Student: The target is a polymerase nucleotidyl transferase domain-containing protein from Flavobacteriales, possibly just one domain of it.

Target sequence: MTKPEYDPLLPAGFHDIELDNLDNLFVDNFANNTRRSHLVNQLRIFLTELSKVNAKFEIWLDGSFLTLKDEPDDIDLLIVYDKNQMNALSADEKRIINSLFYRATTKIRYDLDILLCPNDDVNNRSYWRGWFGFTRNEVPKGIARFEYGVN

Starting minibinder, 81 residues: SNLFFGVDTPEEELEQLKEVADGIISDVENASLFKDDEERIDFIKKLIVHFKKEKAKANPDNAKVYQELIEQLEAILAELQ

The predicted pose of the binder on its target:
């Protein structure tokens, strides 16, 4: 039996979103939305912990969460970071990053599947588009993104 | 390494791994992070599976940290079941 496919939630391209609109965009219009509400709550807790670090991030949301699937298993996140800002963090802030960016426990704790990408890669645009811009069946798919952090 | 920082020397890696392990135990012991004990038990079981895999491929010092973490998780799991 083949895996079910779901239509994209957003048209192709980047969609700059506001965090205050997470429920409106990803939860409220789904009839069976308990899983989606849980995922958004967990994302907010993760972001609150991330805000303790003096750095800015560009964050992309993708995966089945950005489709019409009622009950996605997780949210796929790409986290774009500045290596200089990461290296300049205090010891306490580096410990927070080591905890949050430990991929396996963050997936288990928050249902977030994170990928980490430095912003200084010459090919970063192609890298980011190639990772999130299409479904497995080559249907163009929208990517939701936002800036986050205190730097 | 699965760590973002603290990998320049084996001693730094070991110390950061211990801090990550302490944080995991603190999270597991915080019942307010979970809807109920069933969710908490499921989380602990998944962590045990993950850290057994990490132990199997770790150097001896890191493997000891993983083993101690696994034992603590198993003790908490036994109390919840």
């Amino acid at each position: 039996m083949t895996k079910p496919e779901y239509d994209p939630l957003l048209p192709a391209g980047f969609h700059d979103i506001e965090l205050d609109n997470l429920d409106n965009l990803f939860v409220d219009n789904f009839a069976n939305n308990t899983r989606r509400s849980h995922l958004v709550n967990q994302l907010r807790i993760f972001l609150t912990e991330l805000s303790k670090v003096n750095a800015k991030f560009e964050i992309w949301l993708d995966g089945s969460f950005l489709t019409l699937k009622d009950e996605p298993d997780d949210i796929d996140l790409l986290i774009v970071y500045d290596k200089n800002q990461m290296n300049a963090l205090s010891a306490d802030e580096k410990r927070i990053i080591n905890s949050l960016f430990y991929r396996a426990t963050t997936k288990i704790r928050y249902d977030l599947d994170i990928l980490l990408c430095p912003n200084d890669d010459v090919n970063n645009r192609s890298y980011w588009r190639g990772w999130f811009g299409f479904t497995r069946n080559e249907v163009p798919k929208g990517i939701a993104r936002f800036e986050y952090g205190v730097n | 390494s699965n760590l973002f920082f603290g990998v320049d020397t084996p001693e730094e890696e070991l110390e950061q791994l211990k801090e990550v392990a302490d944080g995991i135990i603190s999270d597991v012991e915080n019942a307010s992070l979970f809807k109920d004990d069933e969710e908490r038990i499921d989380f602990i079981k998944k962590l045990i599976v993950h850290f057994k895999k990490e132990k199997a491929k770790a150097n001896p010092d890191n493997a000891k940290v993983y083993q101690e973490l696994i034992e603590q998780l198993e003790a908490i799991l036994a109390e919840l079941q």

Where does the binder sit?

Tutor: On a mostly helical site. The binder's N-terminal loop lies against target Tyr81, Met86, Ile97, Phe101 and Leu116, while its first two helices cover the target stretch from Asn98 to Arg109. All structures and binding outcomes here are computational estimates, not measurements.

Student: In the model, does the first step, Asp27→Thr, tighten or loosen the complex?

Tutor: It tightens the modelled complex, so this variant becomes the parent sequence, the best so far and the base for further mutations. Asp27, in binder helix 1, has no steady partner, whereas threonine hydrogen-bonds to target Ser99. A small, neutral hydroxyl group may suit that neighbour better.

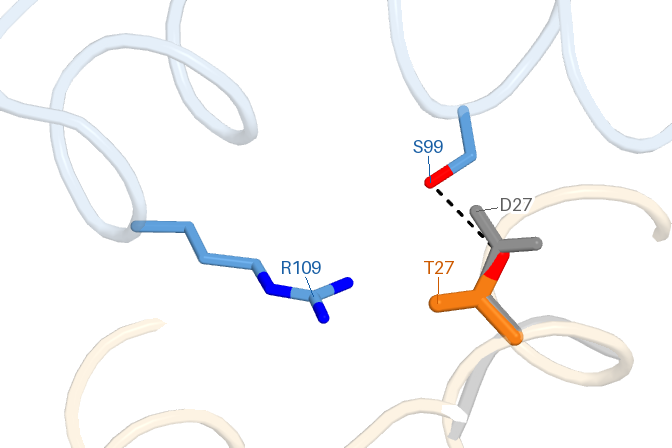
Asp27→Thr near target Ser99 and Arg109, with the old side chain gray, the new one orange and target residues blue. Each close-up shows one of several predicted models, with close polar atoms joined by dashes; the discussion ignores those that don't recur across predictions.

Student: How should Gln16→Asn rank against the parent sequence?

Tutor: Below it in predicted binding, so Gln16 stays. Glutamine at this helix 1 position makes no steady target contact, and the shorter asparagine only grazes target Asn98. The contacts don't explain the decline.

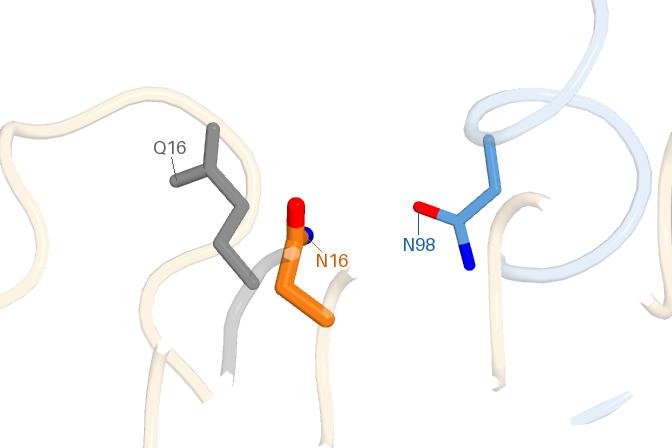
Gln16→Asn beside target Asn98.

Student: Does Leu33→Phe improve binding?

Tutor: No, predicted binding declines sharply. Both residues hydrogen-bond to target Arg109 through the binder's loop backbone, and the ring adds contact with target Glu49. A bulky aromatic may be a poor neighbour for that carboxylate.

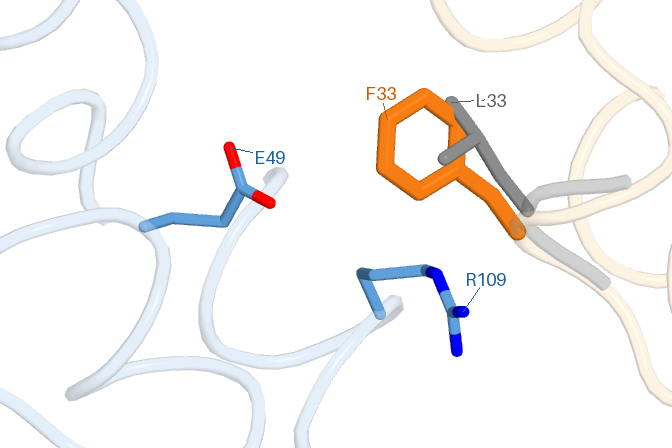
Leu33→Phe with target Glu49 and Arg109.

Student: Is the Leu47→Phe version a better binder?

Tutor: No, it is predicted to be far poorer. Leucine, in helix 2, just brushes target Thr105 and Ile108. Phenylalanine presses against both, but binder Thr27 loses its hydrogen bond, and binder Phe43 and His50 lose some packing. The larger ring seems to crowd its neighbours out of place.

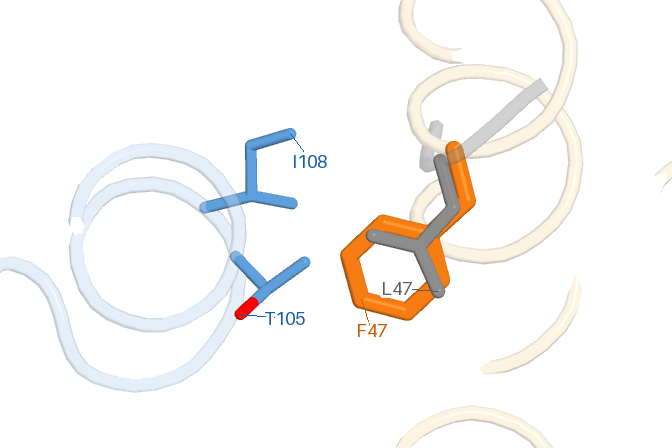
Leu47→Phe with target Thr105 and Ile108.

Student: Does His50→Glu tighten or loosen the complex?

Tutor: It loosens the modelled complex greatly. This helix 2 histidine hydrogen-bonds to target Tyr102 and rests against both it and Ala104. Glutamate keeps only the Ala104 contact. Binder Tyr66 picks up a hydrogen bond to the target tyrosine, but apparently cannot replace what the ring provides.

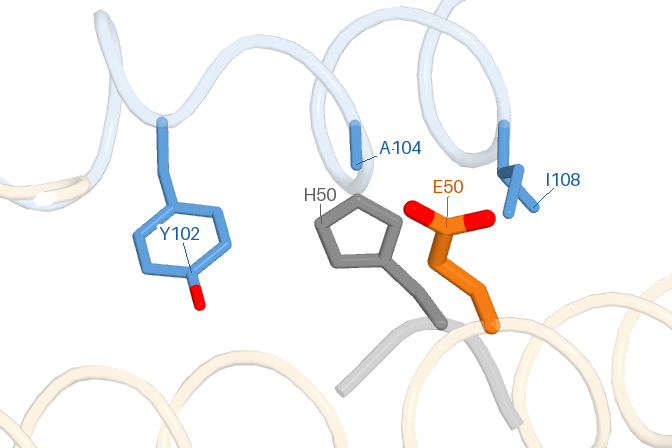
His50→Glu with target Tyr102, Ala104 and Ile108.

Student: Where does Glu19→Tyr rank?

Tutor: Above the parent sequence in predicted binding, and it is carried forward with Thr27. The helix 1 glutamate hardly reaches target Asn98, while tyrosine lies across target Ala91, Lys94, Arg95 and Asn98. Covering that surface with a broad ring probably outweighs the loss of binder Thr27's hydrogen bond.

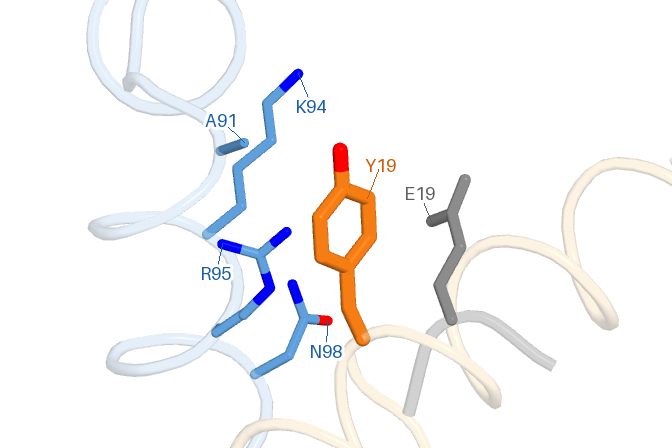
Glu19→Tyr with target Ala91, Lys94, Arg95 and Asn98.

Student: Does binding improve with Phe4→Pro?

Tutor: No, computed binding falls steeply. In this parent sequence, the loop's Phe4 rests on target Leu116, and proline also reaches target Tyr81, Met86, Ile97 and Phe101. However, binder Asn2 loses its contact with target Tyr102 and its hydrogen bonds to the backbone of Arg103 and Ala104. Rigid proline may reshape the loop at a cost.

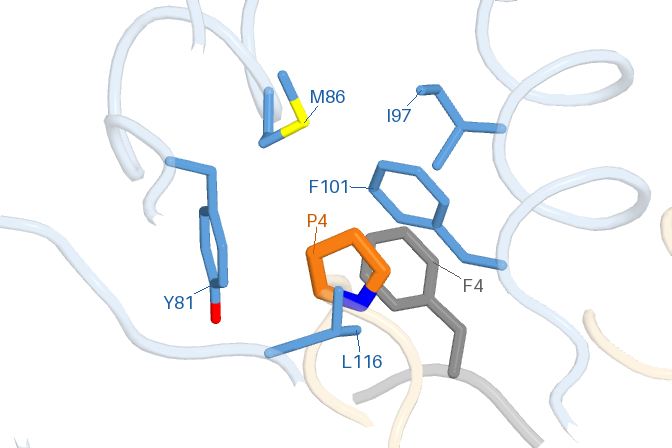
Phe4→Pro with target Tyr81, Met86, Ile97, Phe101 and Leu116.

Student: Does Phe4→Pro + Tyr19→Ala + Thr27→Phe make a better binder?

Tutor: Yes, it is predicted to be better, and it becomes the parent sequence. Pro4 trades target Leu116 for Tyr81, Met86, Ile97 and Phe101, and binder Asn2 again loses its bonds. Ala19 gives up the tyrosine's broad contact. Where Thr27 only skims target Ser99, Phe27 nestles among target Ser99, Thr105, Arg109 and Tyr110. Since proline alone does badly, its companions presumably compensate. The new ring is a plausible reason, but no variant isolates it.

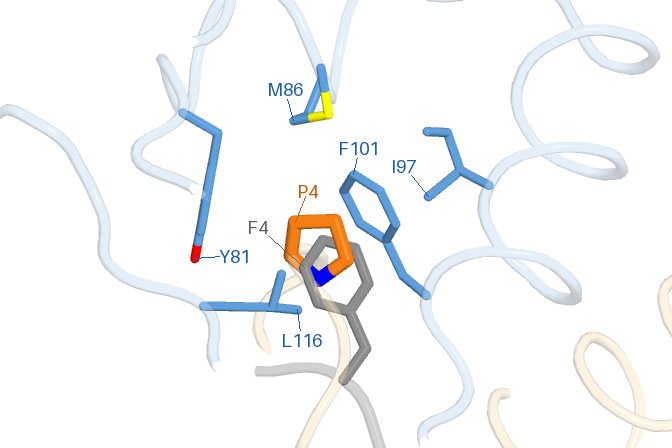
Phe4→Pro in the combined variant, with target Tyr81, Met86, Ile97, Phe101 and Leu116.

Student: Is the complex tighter or looser with Pro4→Glu + Leu33→Gln + His50→Ser?

Tutor: Much looser in the model. Glu4 abandons proline's hydrophobic patch and merely grazes target Leu116, while Ser50 loses the hold on target Tyr102. Gln33 keeps leucine's contacts and adds a hydrogen bond to target Glu49. Lost packing probably dominates, though no single mutation can be blamed.

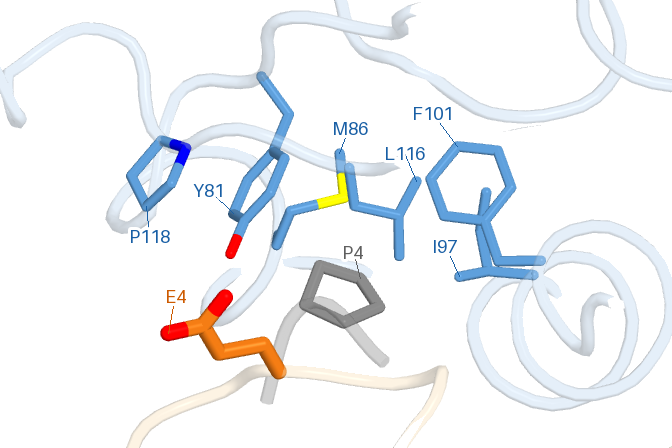
Pro4→Glu with target Tyr81, Met86, Ile97, Phe101, Leu116 and Pro118.

Student: How does Phe43→Tyr rank?

Tutor: Far below the parent sequence in predicted binding. Phe43, in helix 2, sits against target Thr105, Ile108 and Arg109. Tyrosine loses the Thr105 contact, as does binder Phe27, and binder His50 no longer hydrogen-bonds to target Tyr102. Accommodating the added hydroxyl may disturb this closely fitted cluster.

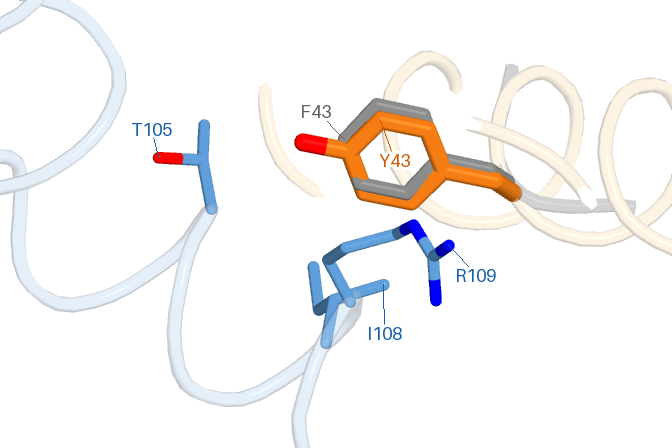
Phe43→Tyr with target Thr105, Ile108 and Arg109.

Student: Does the next step, Leu47→Lys, improve binding?

Tutor: No, binding is expected to be far weaker. Lysine swaps a light touch on target Ile108 for a hydrogen bond to target Tyr102, but the binder shifts and its Phe27 leaves target Ser99 and Tyr110. A long, charged side chain seems hard to house here.

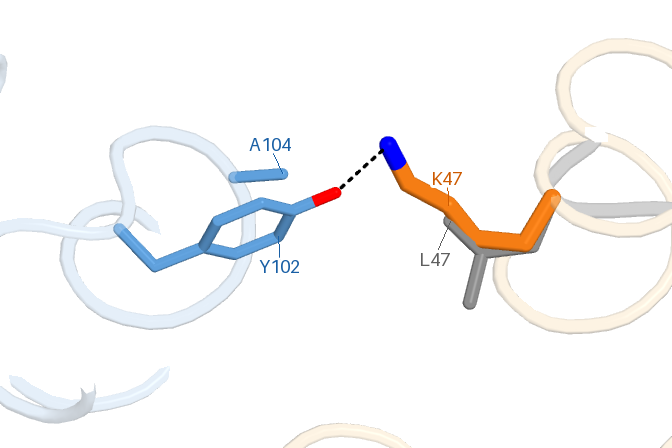
Leu47→Lys with target Tyr102 and Ala104.

Student: Is the Pro4→Gln version a better binder?

Tutor: No, the two are predicted to be on par, so Pro4 stays. Glutamine gives up proline's packing, but meets target Leu116 and hydrogen-bonds to the backbone of target Phe101 and Ile114. Binder Asn2 also regains its backbone bond with target Arg103. Polar gains appear to balance hydrophobic losses.

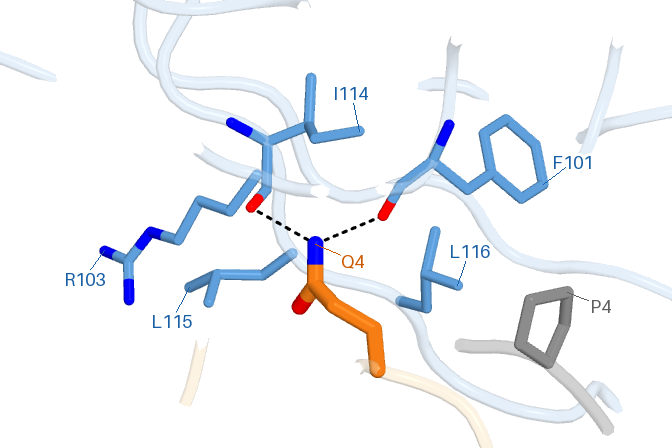
Pro4→Gln with target Phe101, Arg103, Ile114, Leu115 and Leu116.

Student: Does Asp22→Ser tighten or loosen the complex?

Tutor: Neither; modelled binding is about the same, and Asp22 remains. Either residue at this helix 1 position only brushes target Arg95, suggesting that the negative charge contributes little.

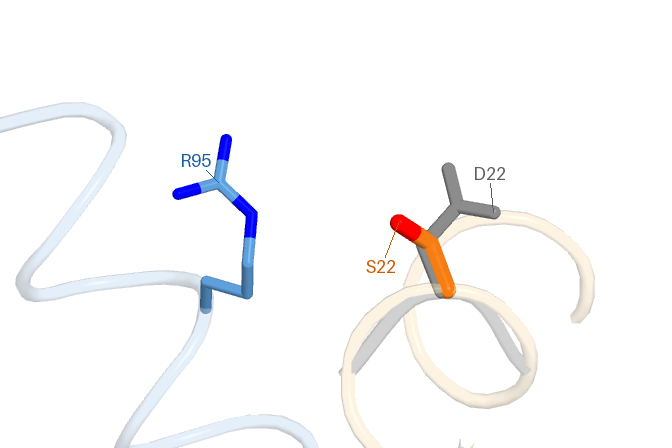
Asp22→Ser beside target Arg95.

Student: Where should Phe5→Asp + Gly23→Glu + Phe34→Glu rank?

Tutor: Far below the parent sequence in predicted binding. The variant cannot be placed reliably on the target, so its contacts are unknown. In the parent sequence, loop residue Phe5 lies on target Met86, Lys94 and Ile97, and loop residue Phe34 on target Arg109. Gly23, in helix 1, skims target Arg95 and Ser99. The acids could remove aromatic packing or crowd the glycine's space, but their effects can't be separated.

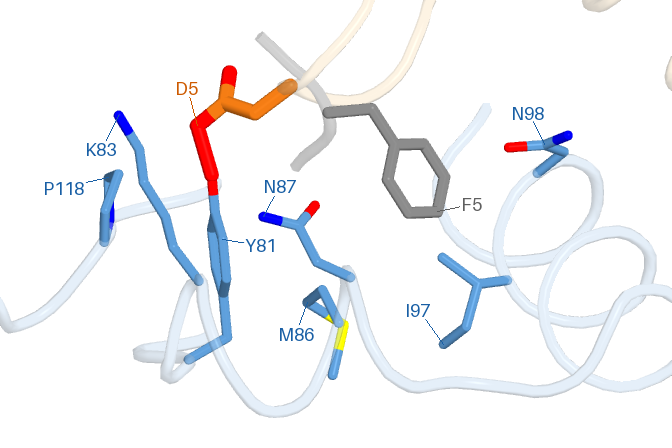
Phe5→Asp with target residues including Tyr81, Met86, Ile97 and Asn98.

Student: Is binding improved by Leu3→Ile?

Tutor: No, predicted binding is on a par, so Leu3 stays. Leucine leans on target Phe101, whereas isoleucine just reaches target Tyr102. Binder Pro4 loses much of its packing as binder Asn2 regains contact with target Tyr102 and Arg103. The loop may have alternative arrangements of similar worth.

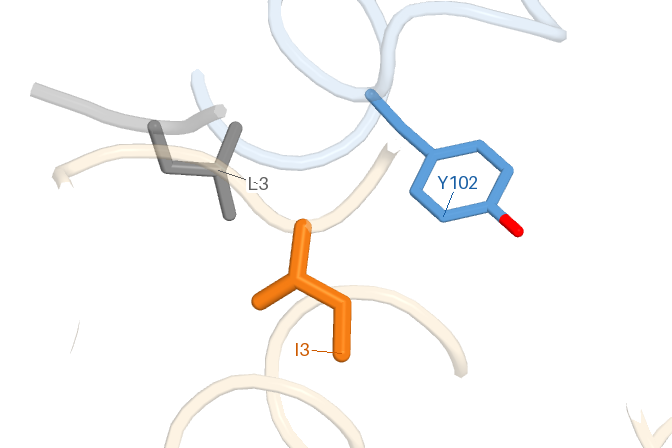
Leu3→Ile beside target Tyr102.

Student: Does Phe43→Lys give a better binder?

Tutor: No, they are computed to be about equal, and Phe43 is kept. Lysine loses target Thr105 but still lies along Ile108 and Arg109. It adds hydrogen bonds to target Gln42 and the Arg109 backbone, plus a salt bridge to target Asp111. The binder shifts and sheds some helix 1 contacts while making others, so the flexible chain seems to offer an even trade.

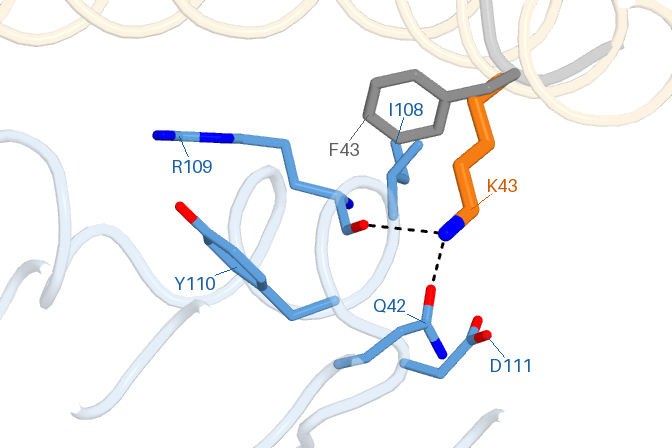
Phe43→Lys with target Gln42, Ile108, Arg109, Tyr110 and Asp111.

Student: Is the complex tighter or looser with His50→Tyr?

Tutor: Neither, in the model, so His50 stays. Tyrosine reproduces the hydrogen bond to target Tyr102 and the packing against it and Ala104. Set beside the glutamate result, this suggests the position suits a ring that can hydrogen-bond.

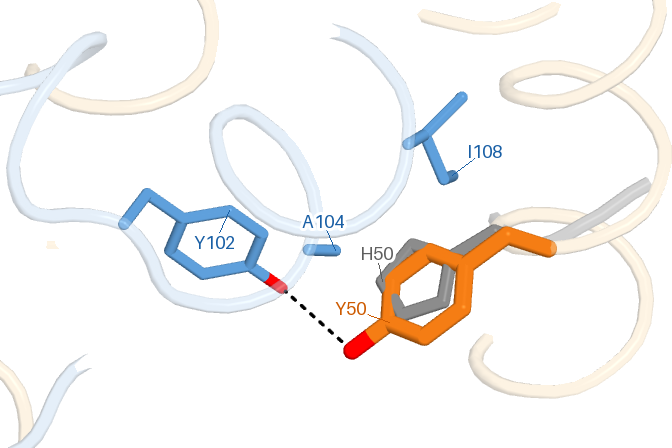
His50→Tyr with target Tyr102, Ala104 and Ile108.

Student: How does Leu47→Trp rank?

Tutor: Far below the parent sequence in predicted binding. Leucine only grazes target Ile108, and the tryptophan variant has no dependable placement from which to read contacts. As with phenylalanine, there may be too little room.

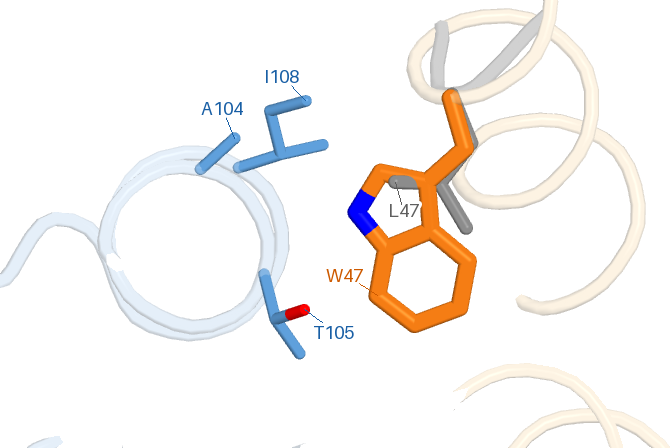
Leu47→Trp laid onto the parent sequence's pose, with target Ala104, Thr105 and Ile108.

Student: Which design ranks highest overall?

Tutor: The one carrying Phe4→Pro + Glu19→Ala + Asp27→Phe relative to the start. It is predicted to bind far better than the starting design, with a confidently modelled interface.

Final sequence: SNLPFGVDTPEEELEQLKAVADGIISFVENASLFKDDEERIDFIKKLIVHFKKEKAKANPDNAKVYQELIEQLEAILAELQ

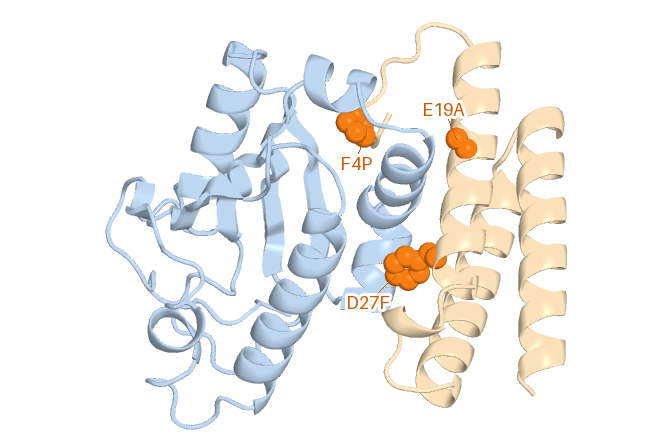
The whole final complex, with the target pale blue, the binder pale orange and side chains that differ from the start as orange spheres.

Student: What does this target want from a binder?

Tutor: The predictions favor a nonpolar loop, Leu3, Pro4 and Phe5, over target Tyr81, Met86, Ile97 and Phe101. Proline does well only in the company of Ala19 and Phe27, and in that setting Gln4 or Ile3 serves about equally.

On the binder's helices, they favor Phe27 and Phe43 around target Thr105 and Arg109, with Lys43 a level alternative. Binder Leu33, Phe34 and a salt bridge from Glu39 also hold that arginine. Target Tyr102 is best met by a hydrogen-bonding ring, histidine or tyrosine, at binder position 50, alongside nonpolar Val20, Ile24 and Phe51.

They disfavor replacing binder Leu47 with anything bulkier or charged, along with Asn16, Phe33, Tyr43, Glu50 and combinations that put acids in place of nonpolar loop contacts. An added contact often comes with losses nearby, so judge each mutation by the whole predicted interface.